# Fitting a nanobody to a ribonuclease P protein

A surface that mixes arginines and lysines with hydrophobic side chains and exposed strand backbone asks a binder to satisfy charge, shape and hydrogen bonding together. Here that surface belongs to the ribonuclease P protein component of a Planctomycetota bacterium, and the binder is a nanobody. All structures are computed, and the effect of each replacement is inferred from those models rather than measured.

Target sequence: MHEYVADNKLRKEEKLLTRAQFDVVFKGGRSAGNKRLVVHCIENQLGHPRLGLVVSTRFGNAVERNRFKRRIREVFRTHKSDIGSHDVVVLPSKRPESRTSTFDELGESLMKLIQKLASSDVQPT

Starting nanobody: QVQLVESGGGLVQAGGSLRLSCAASGFTVSNHLMYWYRQAPGKEREWVAAIFYFGGGTEYADSVKGRFTISRDNAKNTVYLQMNSLKPEDTAVYYCYVYLGSEYWGQGTQVTVSA

Here is the predicted structure of the unmutated complex.
Amino acid sequence: MHEYVADNKLRKEEKLLTRAQFDVVFKGGRSAGNKRLVVHCIENQLGHPRLGLVVSTRFGNAVERNRFKRRIREVFRTHKSDIGSHDVVVLPSKRPESRTSTFDELGESLMKLIQKLASSDVQPT
Amino acid sequence: QVQLVESGGGLVQAGGSLRLSCAASGFTVSNHLMYWYRQAPGKEREWVAAIFYFGGGTEYADSVKGRFTISRDNAKNTVYLQMNSLKPEDTAVYYCYVYLGSEYWGQGTQVTVSA
Repeated sequence: MHEYVADNKLRKEEKLLTRAQFDVVFKGGRSAGNKRLVVHCIENQLGHPRLGLVVSTRFGNAVERNRFKRRIREVFRTHKSDIGSHDVVVLPSKRPESRTSTFDELGESLMKLIQKLASSDVQPT
Repeated sequence: QVQLVESGGGLVQAGGSLRLSCAASGFTVSNHLMYWYRQAPGKEREWVAAIFYFGGGTEYADSVKGRFTISRDNAKNTVYLQMNSLKPEDTAVYYCYVYLGSEYWGQGTQVTVSA
């Protein structure tokens, strides 16, 4: 087993791979969104983050879907220490801004949503 | 088992008001992003409103902004859509929606706005 090293690569152990792993996040976690993204998040016990991506064919063609995935993976890879020990599933919002936003806007949206969801002291009132 | 049940639809005159309810079970509403959609006869289902995880606020389609308000009652595990200043073009079946690995829709509630 490779020792976890905080670097800018997306390693196999940093991916959600199975339906069961995704279901744990969707059913047991919390979700938030803005005009660009929807994020589901749950704490894990791994000492490092994991990323799952769900991009339906309704979002766009294969080129468009792969560009969205690549941009989210890049933000994830460069912010692992800020994400911490959480499993995160990211989806584009149904709003046009999920397709029309710049890379910087998308990254800011992602990290803001993750920060809100990862805080253990944030409760609905 | 995830279930969404809408209620509160009906027949109303233009300019009137209605409040729709979406009672949820099988998950905690306050933890999740929740939506209202509507579908008029012969049209595709369209987004109307969203309520984000607490602290994220709300969003509305331009056609309803200023007239409709989405809200949540966490104790009742219920999402609401307050509809004011109703117009005939608001006539549709209204659906509550959540994504939890699959799409979950309620059965819908009919809103009919007469001139």

Numbering runs sequentially along each chain, without an antibody scheme. Each variant carries replacements in the nanobody and is compared with the template, the best design so far.

## 1. Y99F and L100I

What do Y99F and L100I do in CDR3?

Prediction: The pair is strongly disfavored by the calculation. In the template, Y99 rests against target F26 and L91, while L100 grazes target F26 and K27. The variant cannot be placed reliably, so neither replacement can be singled out.

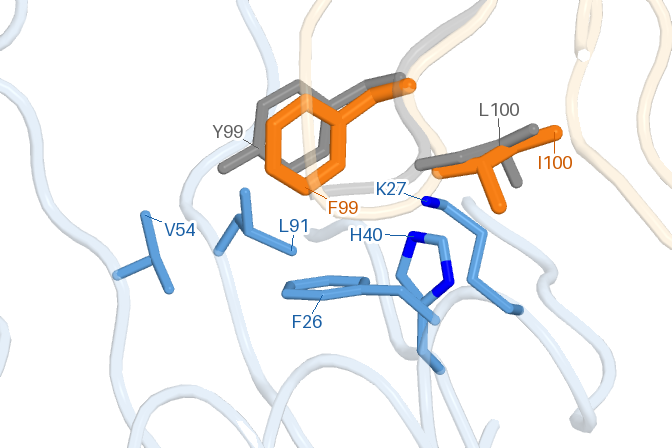
Y99F and L100I overlaid on the template's pose near target F26, K27 and L91, with old side chains gray, new ones orange and target residues blue. These views use one predicted model apiece and draw its polar contacts as dashes; the text follows the consensus of the predictions, so the two can differ.

## 2. F52A and Y53H

How does CDR2 respond to F52A with Y53H?

Prediction: A large benefit is predicted, and this becomes the template. Position 52 shifts from target G33 to A32. H53 keeps the tyrosine's contact with target L117, trades A32 for R30 and S31, and bonds backbone to backbone with S31. Smaller side chains may let the loop approach the strand.

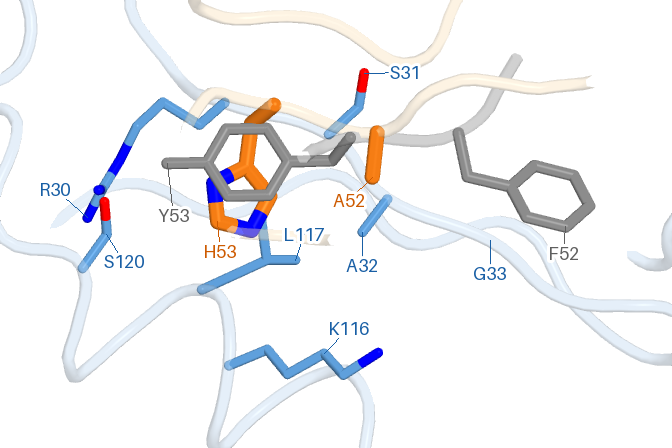
F52A and Y53H beside target R30, S31, A32 and L117.

## 3. M34T and A52M

What follows from M34T in CDR1 and A52M in CDR2?

Prediction: The calculation favors the pair, which is carried forward. Neither residue at 34 touches the target consistently, and M52 meets target A32 as alanine did. Binder F54 gains a backbone hydrogen bond to target S120, but the contacts do not reveal which replacement helps.

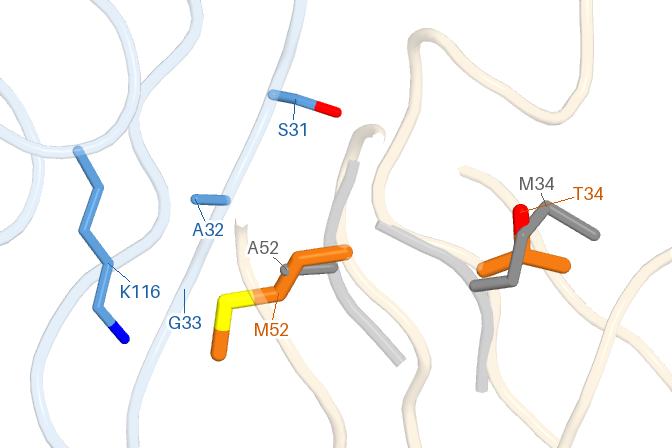
A52M and M34T, with target S31, A32 and G33.

## 4. L33F

What does L33F change in CDR1?

Prediction: It is predicted to be strongly deleterious. Leucine nestles against target S31, A32 and V38. Phenylalanine reaches target G33 but loses the backbone pairing with S31, and binder H53 and F54 lose their bonds to target S120. The ring may be too bulky here.

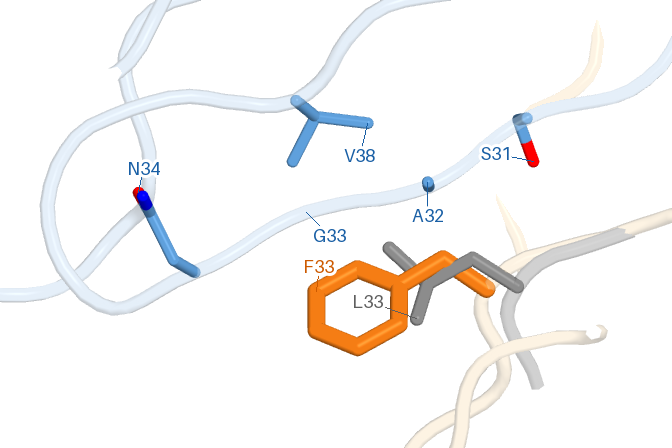
L33F beside target S31, A32, G33 and V38.

## 5. G101I

How does G101I affect CDR3?

Prediction: The calculation strongly disfavors it. G101 only brushes target F26, and the isoleucine variant has no dependable pose. The loop may need glycine's small size or backbone freedom.

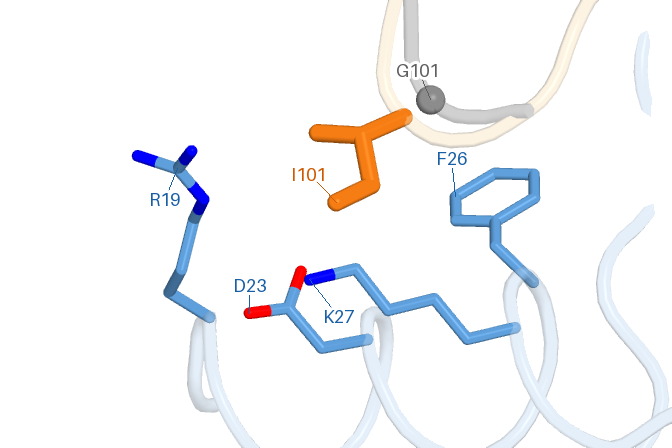
G101I near target D23, F26 and K27.

## 6. M52A and H53Y

What comes of M52A with H53Y in CDR2?

Prediction: The pair is predicted to be neutral, and the template stays. A52 still meets target A32. Y53 retains histidine's contacts with target R30, K116 and L117 and adds A32, but positions 53 and 54 lose their bonds to target S120. Gains and losses may cancel.

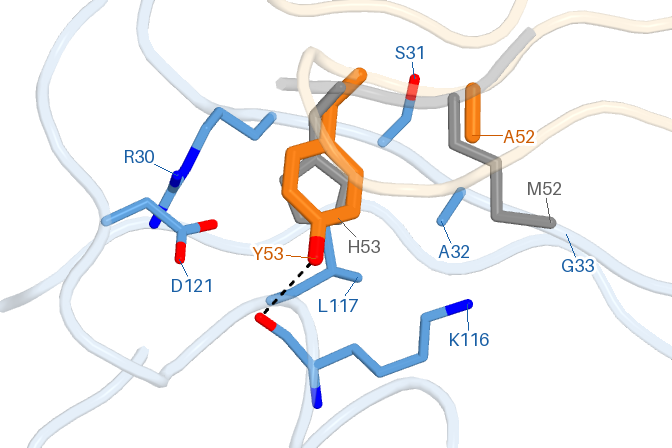
M52A and H53Y with target R30, A32, K116 and L117.

## 7. H32F and M52V

What happens with H32F in CDR1 and M52V in CDR2?

Prediction: This variant is disfavored. H32 hydrogen-bonds to target S31 and the G29 backbone. Phenylalanine cannot, and instead lies against target F26, G29, R30 and H40. V52 has only glancing contacts, and binder L33 and H53 lose their backbone pairing with target S31. Either replacement could be responsible.

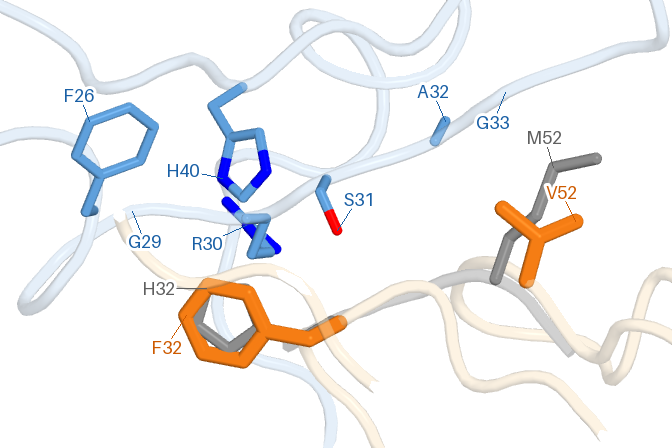
H32F and M52V with target F26, G29, S31 and A32.

## 8. Y99T

What is the effect of Y99T in CDR3?

Prediction: A strongly deleterious effect is predicted. T99 makes a backbone hydrogen bond to target H40 but gives up tyrosine's packing against target F26 and L91. Threonine is probably too short to cover this hydrophobic patch, even though binder L100 now leans on target F26.

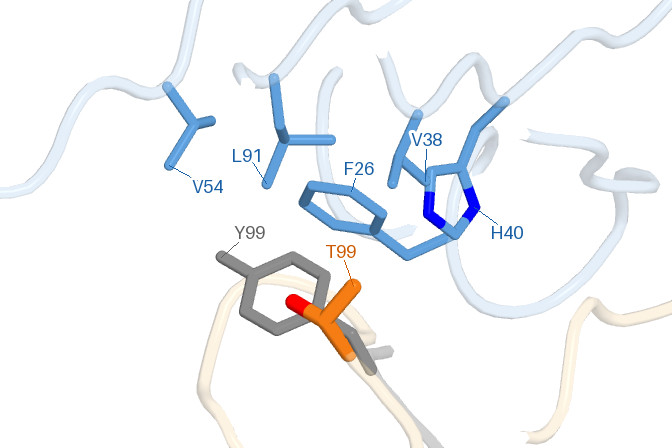
Y99T with target F26, H40 and L91.

## 9. H32Y and L100F

How do H32Y in CDR1 and L100F in CDR3 fare?

Prediction: Together they are strongly disfavored. The template's H32 bonds to target G29 and S31, and its L100 skims target F26, K27 and H40. Two larger rings might crowd this region, but without a reliable pose the cause is unresolved.

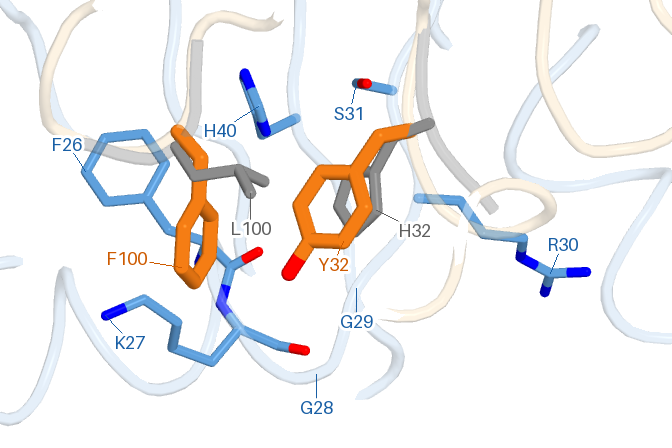
H32Y and L100F overlaid on the template's pose near target F26, G29 and S31.

## 10. L33S and M52D

What do L33S in CDR1 and M52D in CDR2 bring?

Prediction: The variant is predicted to be highly deleterious. S33 bonds to the target G33 backbone but loses V38, while D52 leaves target A32 for a salt bridge with K116. Binder H53 also loses its bonds to target S31 and S120. The new polar contacts apparently cannot repay these losses.

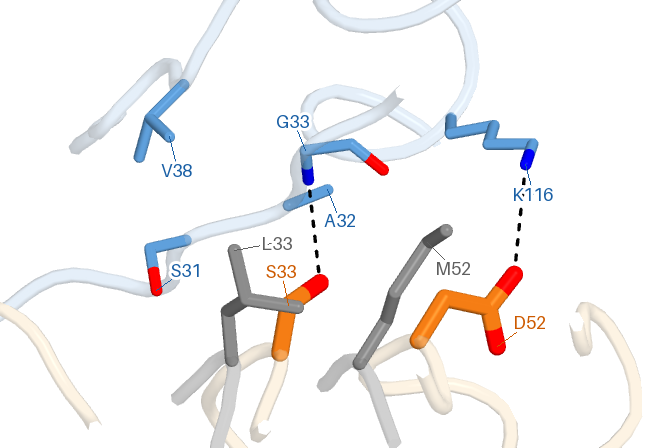
L33S and M52D with target A32, G33, V38 and K116.

## 11. Y35F and G56A

What results from Y35F in CDR1 and G56A in CDR2?

Prediction: The calculation weighs heavily against the pair. Y35 lightly touches target V38, and the G56 backbone bonds to target K116. The variant has no trustworthy pose to show whether the missing hydroxyl or the added methyl matters.

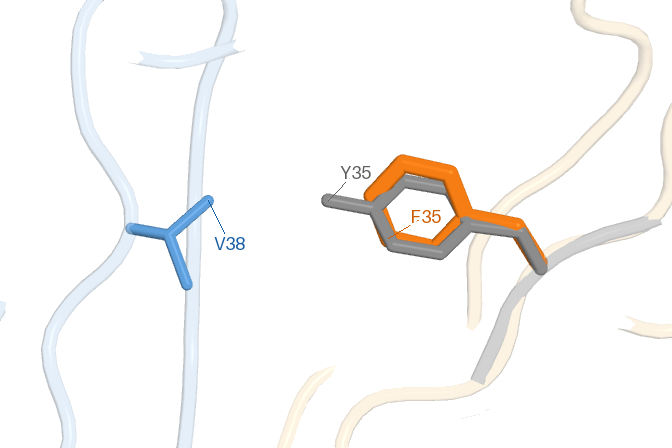
Y35F overlaid on the template's pose beside target V38.

## 12. H53Y and F54S

Where do H53Y and F54S take CDR2?

Prediction: They are predicted to be beneficial and enter the template. Y53 adds packing against target A32 while retaining R30, K116 and L117. The bonds to target S120 disappear, and S54 gives up phenylalanine's contact with target Q123. H53Y was neutral alongside M52A, so its effect may depend on its neighbors, or S54 may supply the gain.

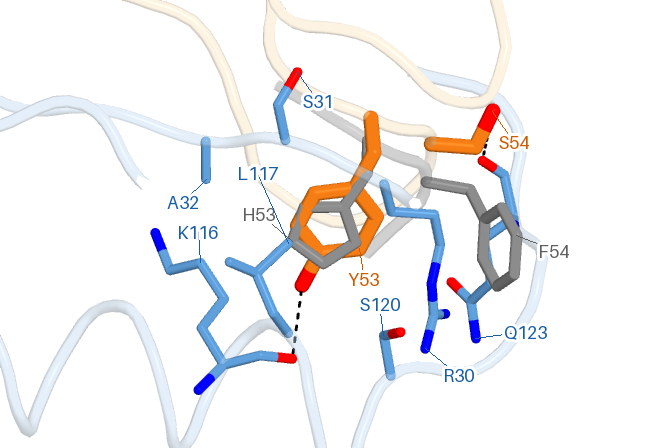
H53Y and F54S with target A32, K116, S120 and Q123.

## 13. E103W

What does E103W do in CDR3?

Prediction: It is strongly disfavored. Glutamate forms salt bridges with target R58 and K94, whereas tryptophan only lies against target S56 and R58. Losing the negative charge between two basic residues is the likely cost.

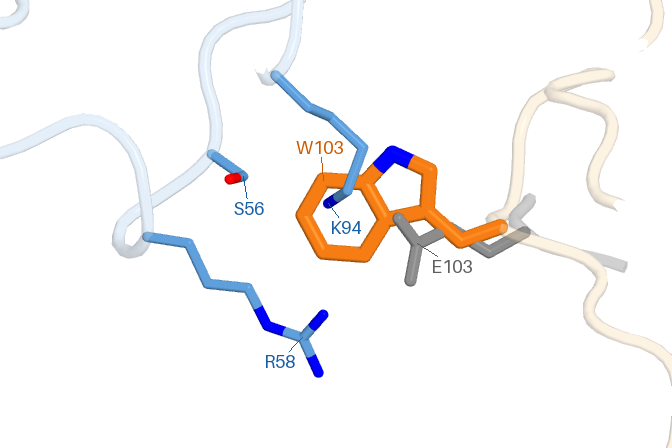
E103W with target S56, R58 and K94.

## 14. Y53F

How does Y53F alter CDR2?

Prediction: The calculation favors it, and it joins the template. F53 loses the hydrogen bond to the target K116 backbone but keeps the packing against R30, A32, K116 and L117 and the backbone pairing with S31. The hydroxyl may have cost more to bury than its bond returned.

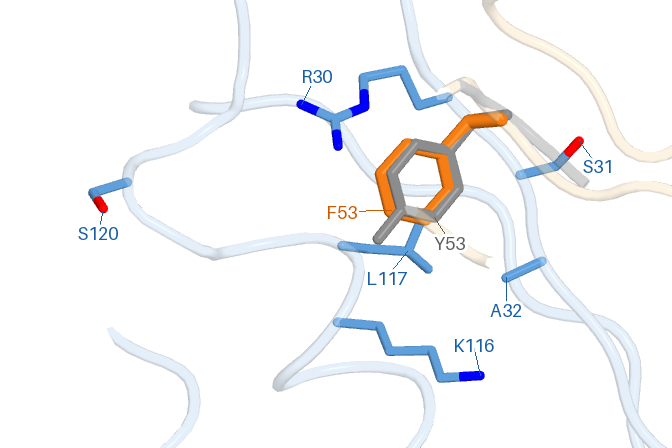
Y53F among target R30, A32, K116 and L117.

## 15. L33A

What follows from L33A in CDR1?

Prediction: It is predicted to be deleterious. Alanine pairs with the target S31 backbone and touches A32 but no longer reaches V38. Taken with L33F, this suggests a space that suits leucine's intermediate size.

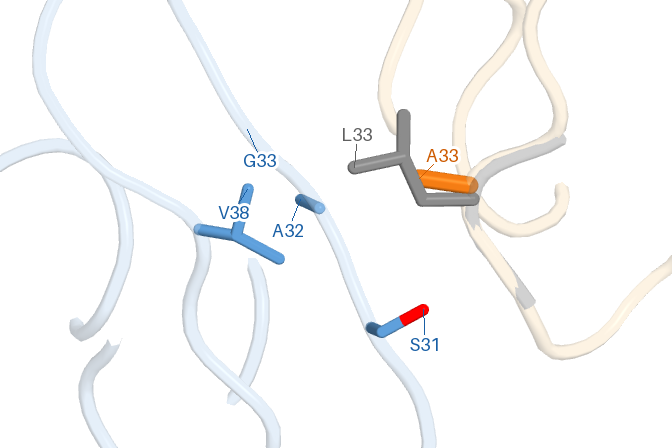
L33A beside target S31, A32 and V38.

## 16. G56S and Y97Q

What comes of G56S in CDR2 with Y97Q in CDR3?

Prediction: The pair is disfavored. S56 preserves the backbone bond to target K116, but Q97 loses tyrosine's packing against target K94. That loss is a plausible cause, although neither replacement is tested alone.

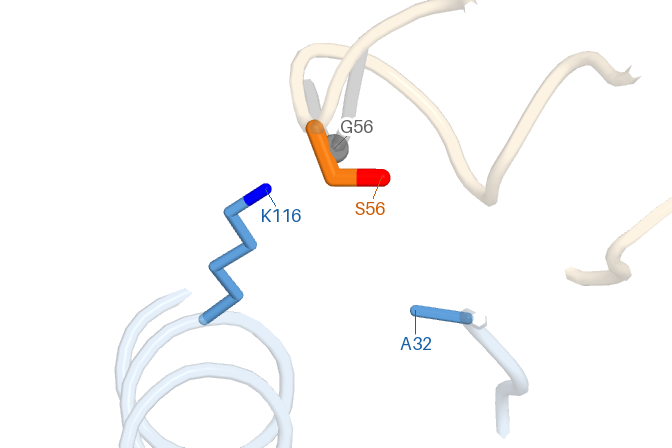
G56S near target A32 and K116.

## 17. L33Y and F53W

How do L33Y in CDR1 and F53W in CDR2 fare?

Prediction: The calculation strongly disfavors them. Y33 adds packing and a hydrogen bond at target G33. W53 adds both at target S120 but loses the backbone pairing with S31. Despite the extra contacts, the larger rings may fit poorly, as L33F also suggests.

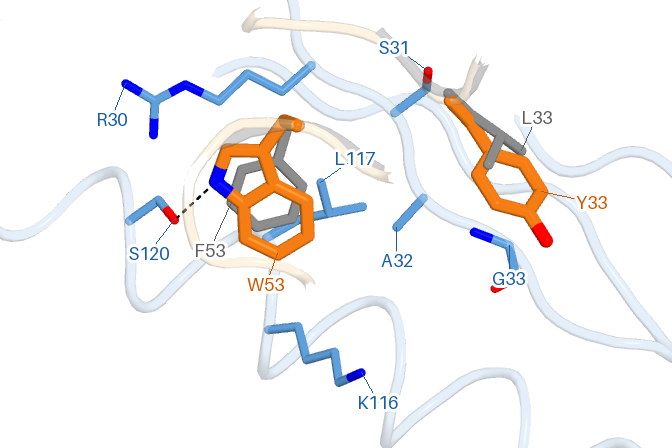
L33Y and F53W with target S31, G33 and S120.

## 18. E59I and G101A

What happens with E59I in CDR2 and G101A in CDR3?

Prediction: This variant is predicted to be strongly deleterious and cannot be positioned reliably. It removes the glutamate that pairs with target R95 and enlarges the glycine beside target F26. Either change could account for the result.

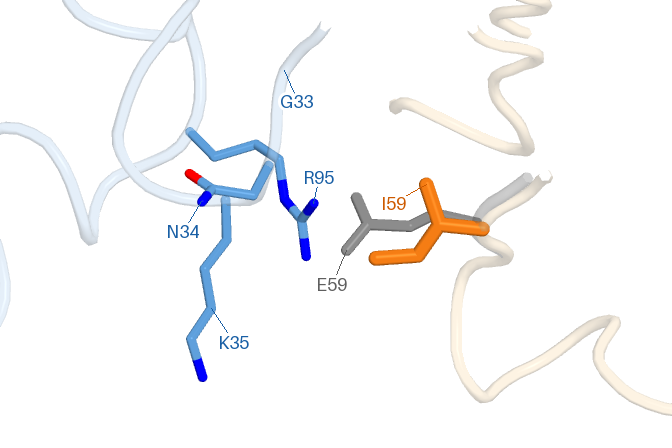
E59I overlaid on the template's pose near target K35 and R95.

## The resulting design

Variant 14 is the best overall, carrying M34T, F52M, Y53F and F54S relative to the start. The calculation favors it by a wide margin over the starting nanobody and models its interface with confidence.

Final nanobody: QVQLVESGGGLVQAGGSLRLSCAASGFTVSNHLTYWYRQAPGKEREWVAAIMFSGGGTEYADSVKGRFTISRDNAKNTVYLQMNSLKPEDTAVYYCYVYLGSEYWGQGTQVTVSA

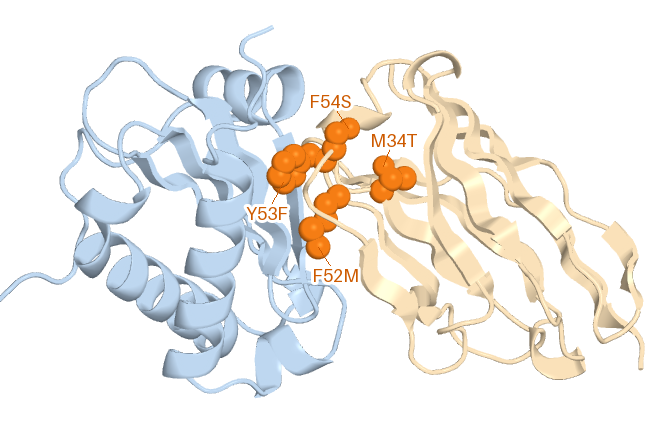
The final complex, with the target pale blue, the binder pale orange and the changed side chains as orange spheres.

## What this target wants

The predictions favor a binder that follows the target strand around S31, with backbone hydrogen bonds from positions 31, 33 and 53 and a side-chain bond from H32. Position 33 does best with leucine, which reaches target V38. Position 53 suits phenylalanine, set among target R30, A32, K116 and L117, with M52 and S54 alongside. Y99 covers target F26 and L91.

At the basic residues, the favored design pairs E103 with target R58 and K94, and E59 with target R95. Binder Y37 and Y97 lie against target K94, and binder W47 against target R95.

The calculation argues against a ring or a very small residue at 33, a short side chain at 99, bulk at G101 and loss of the charge at 103. Keeping H32, G56, E59, Y97 and L100 also looks prudent, though these change only in pairs. Added contacts alone do not guarantee a better predicted fit.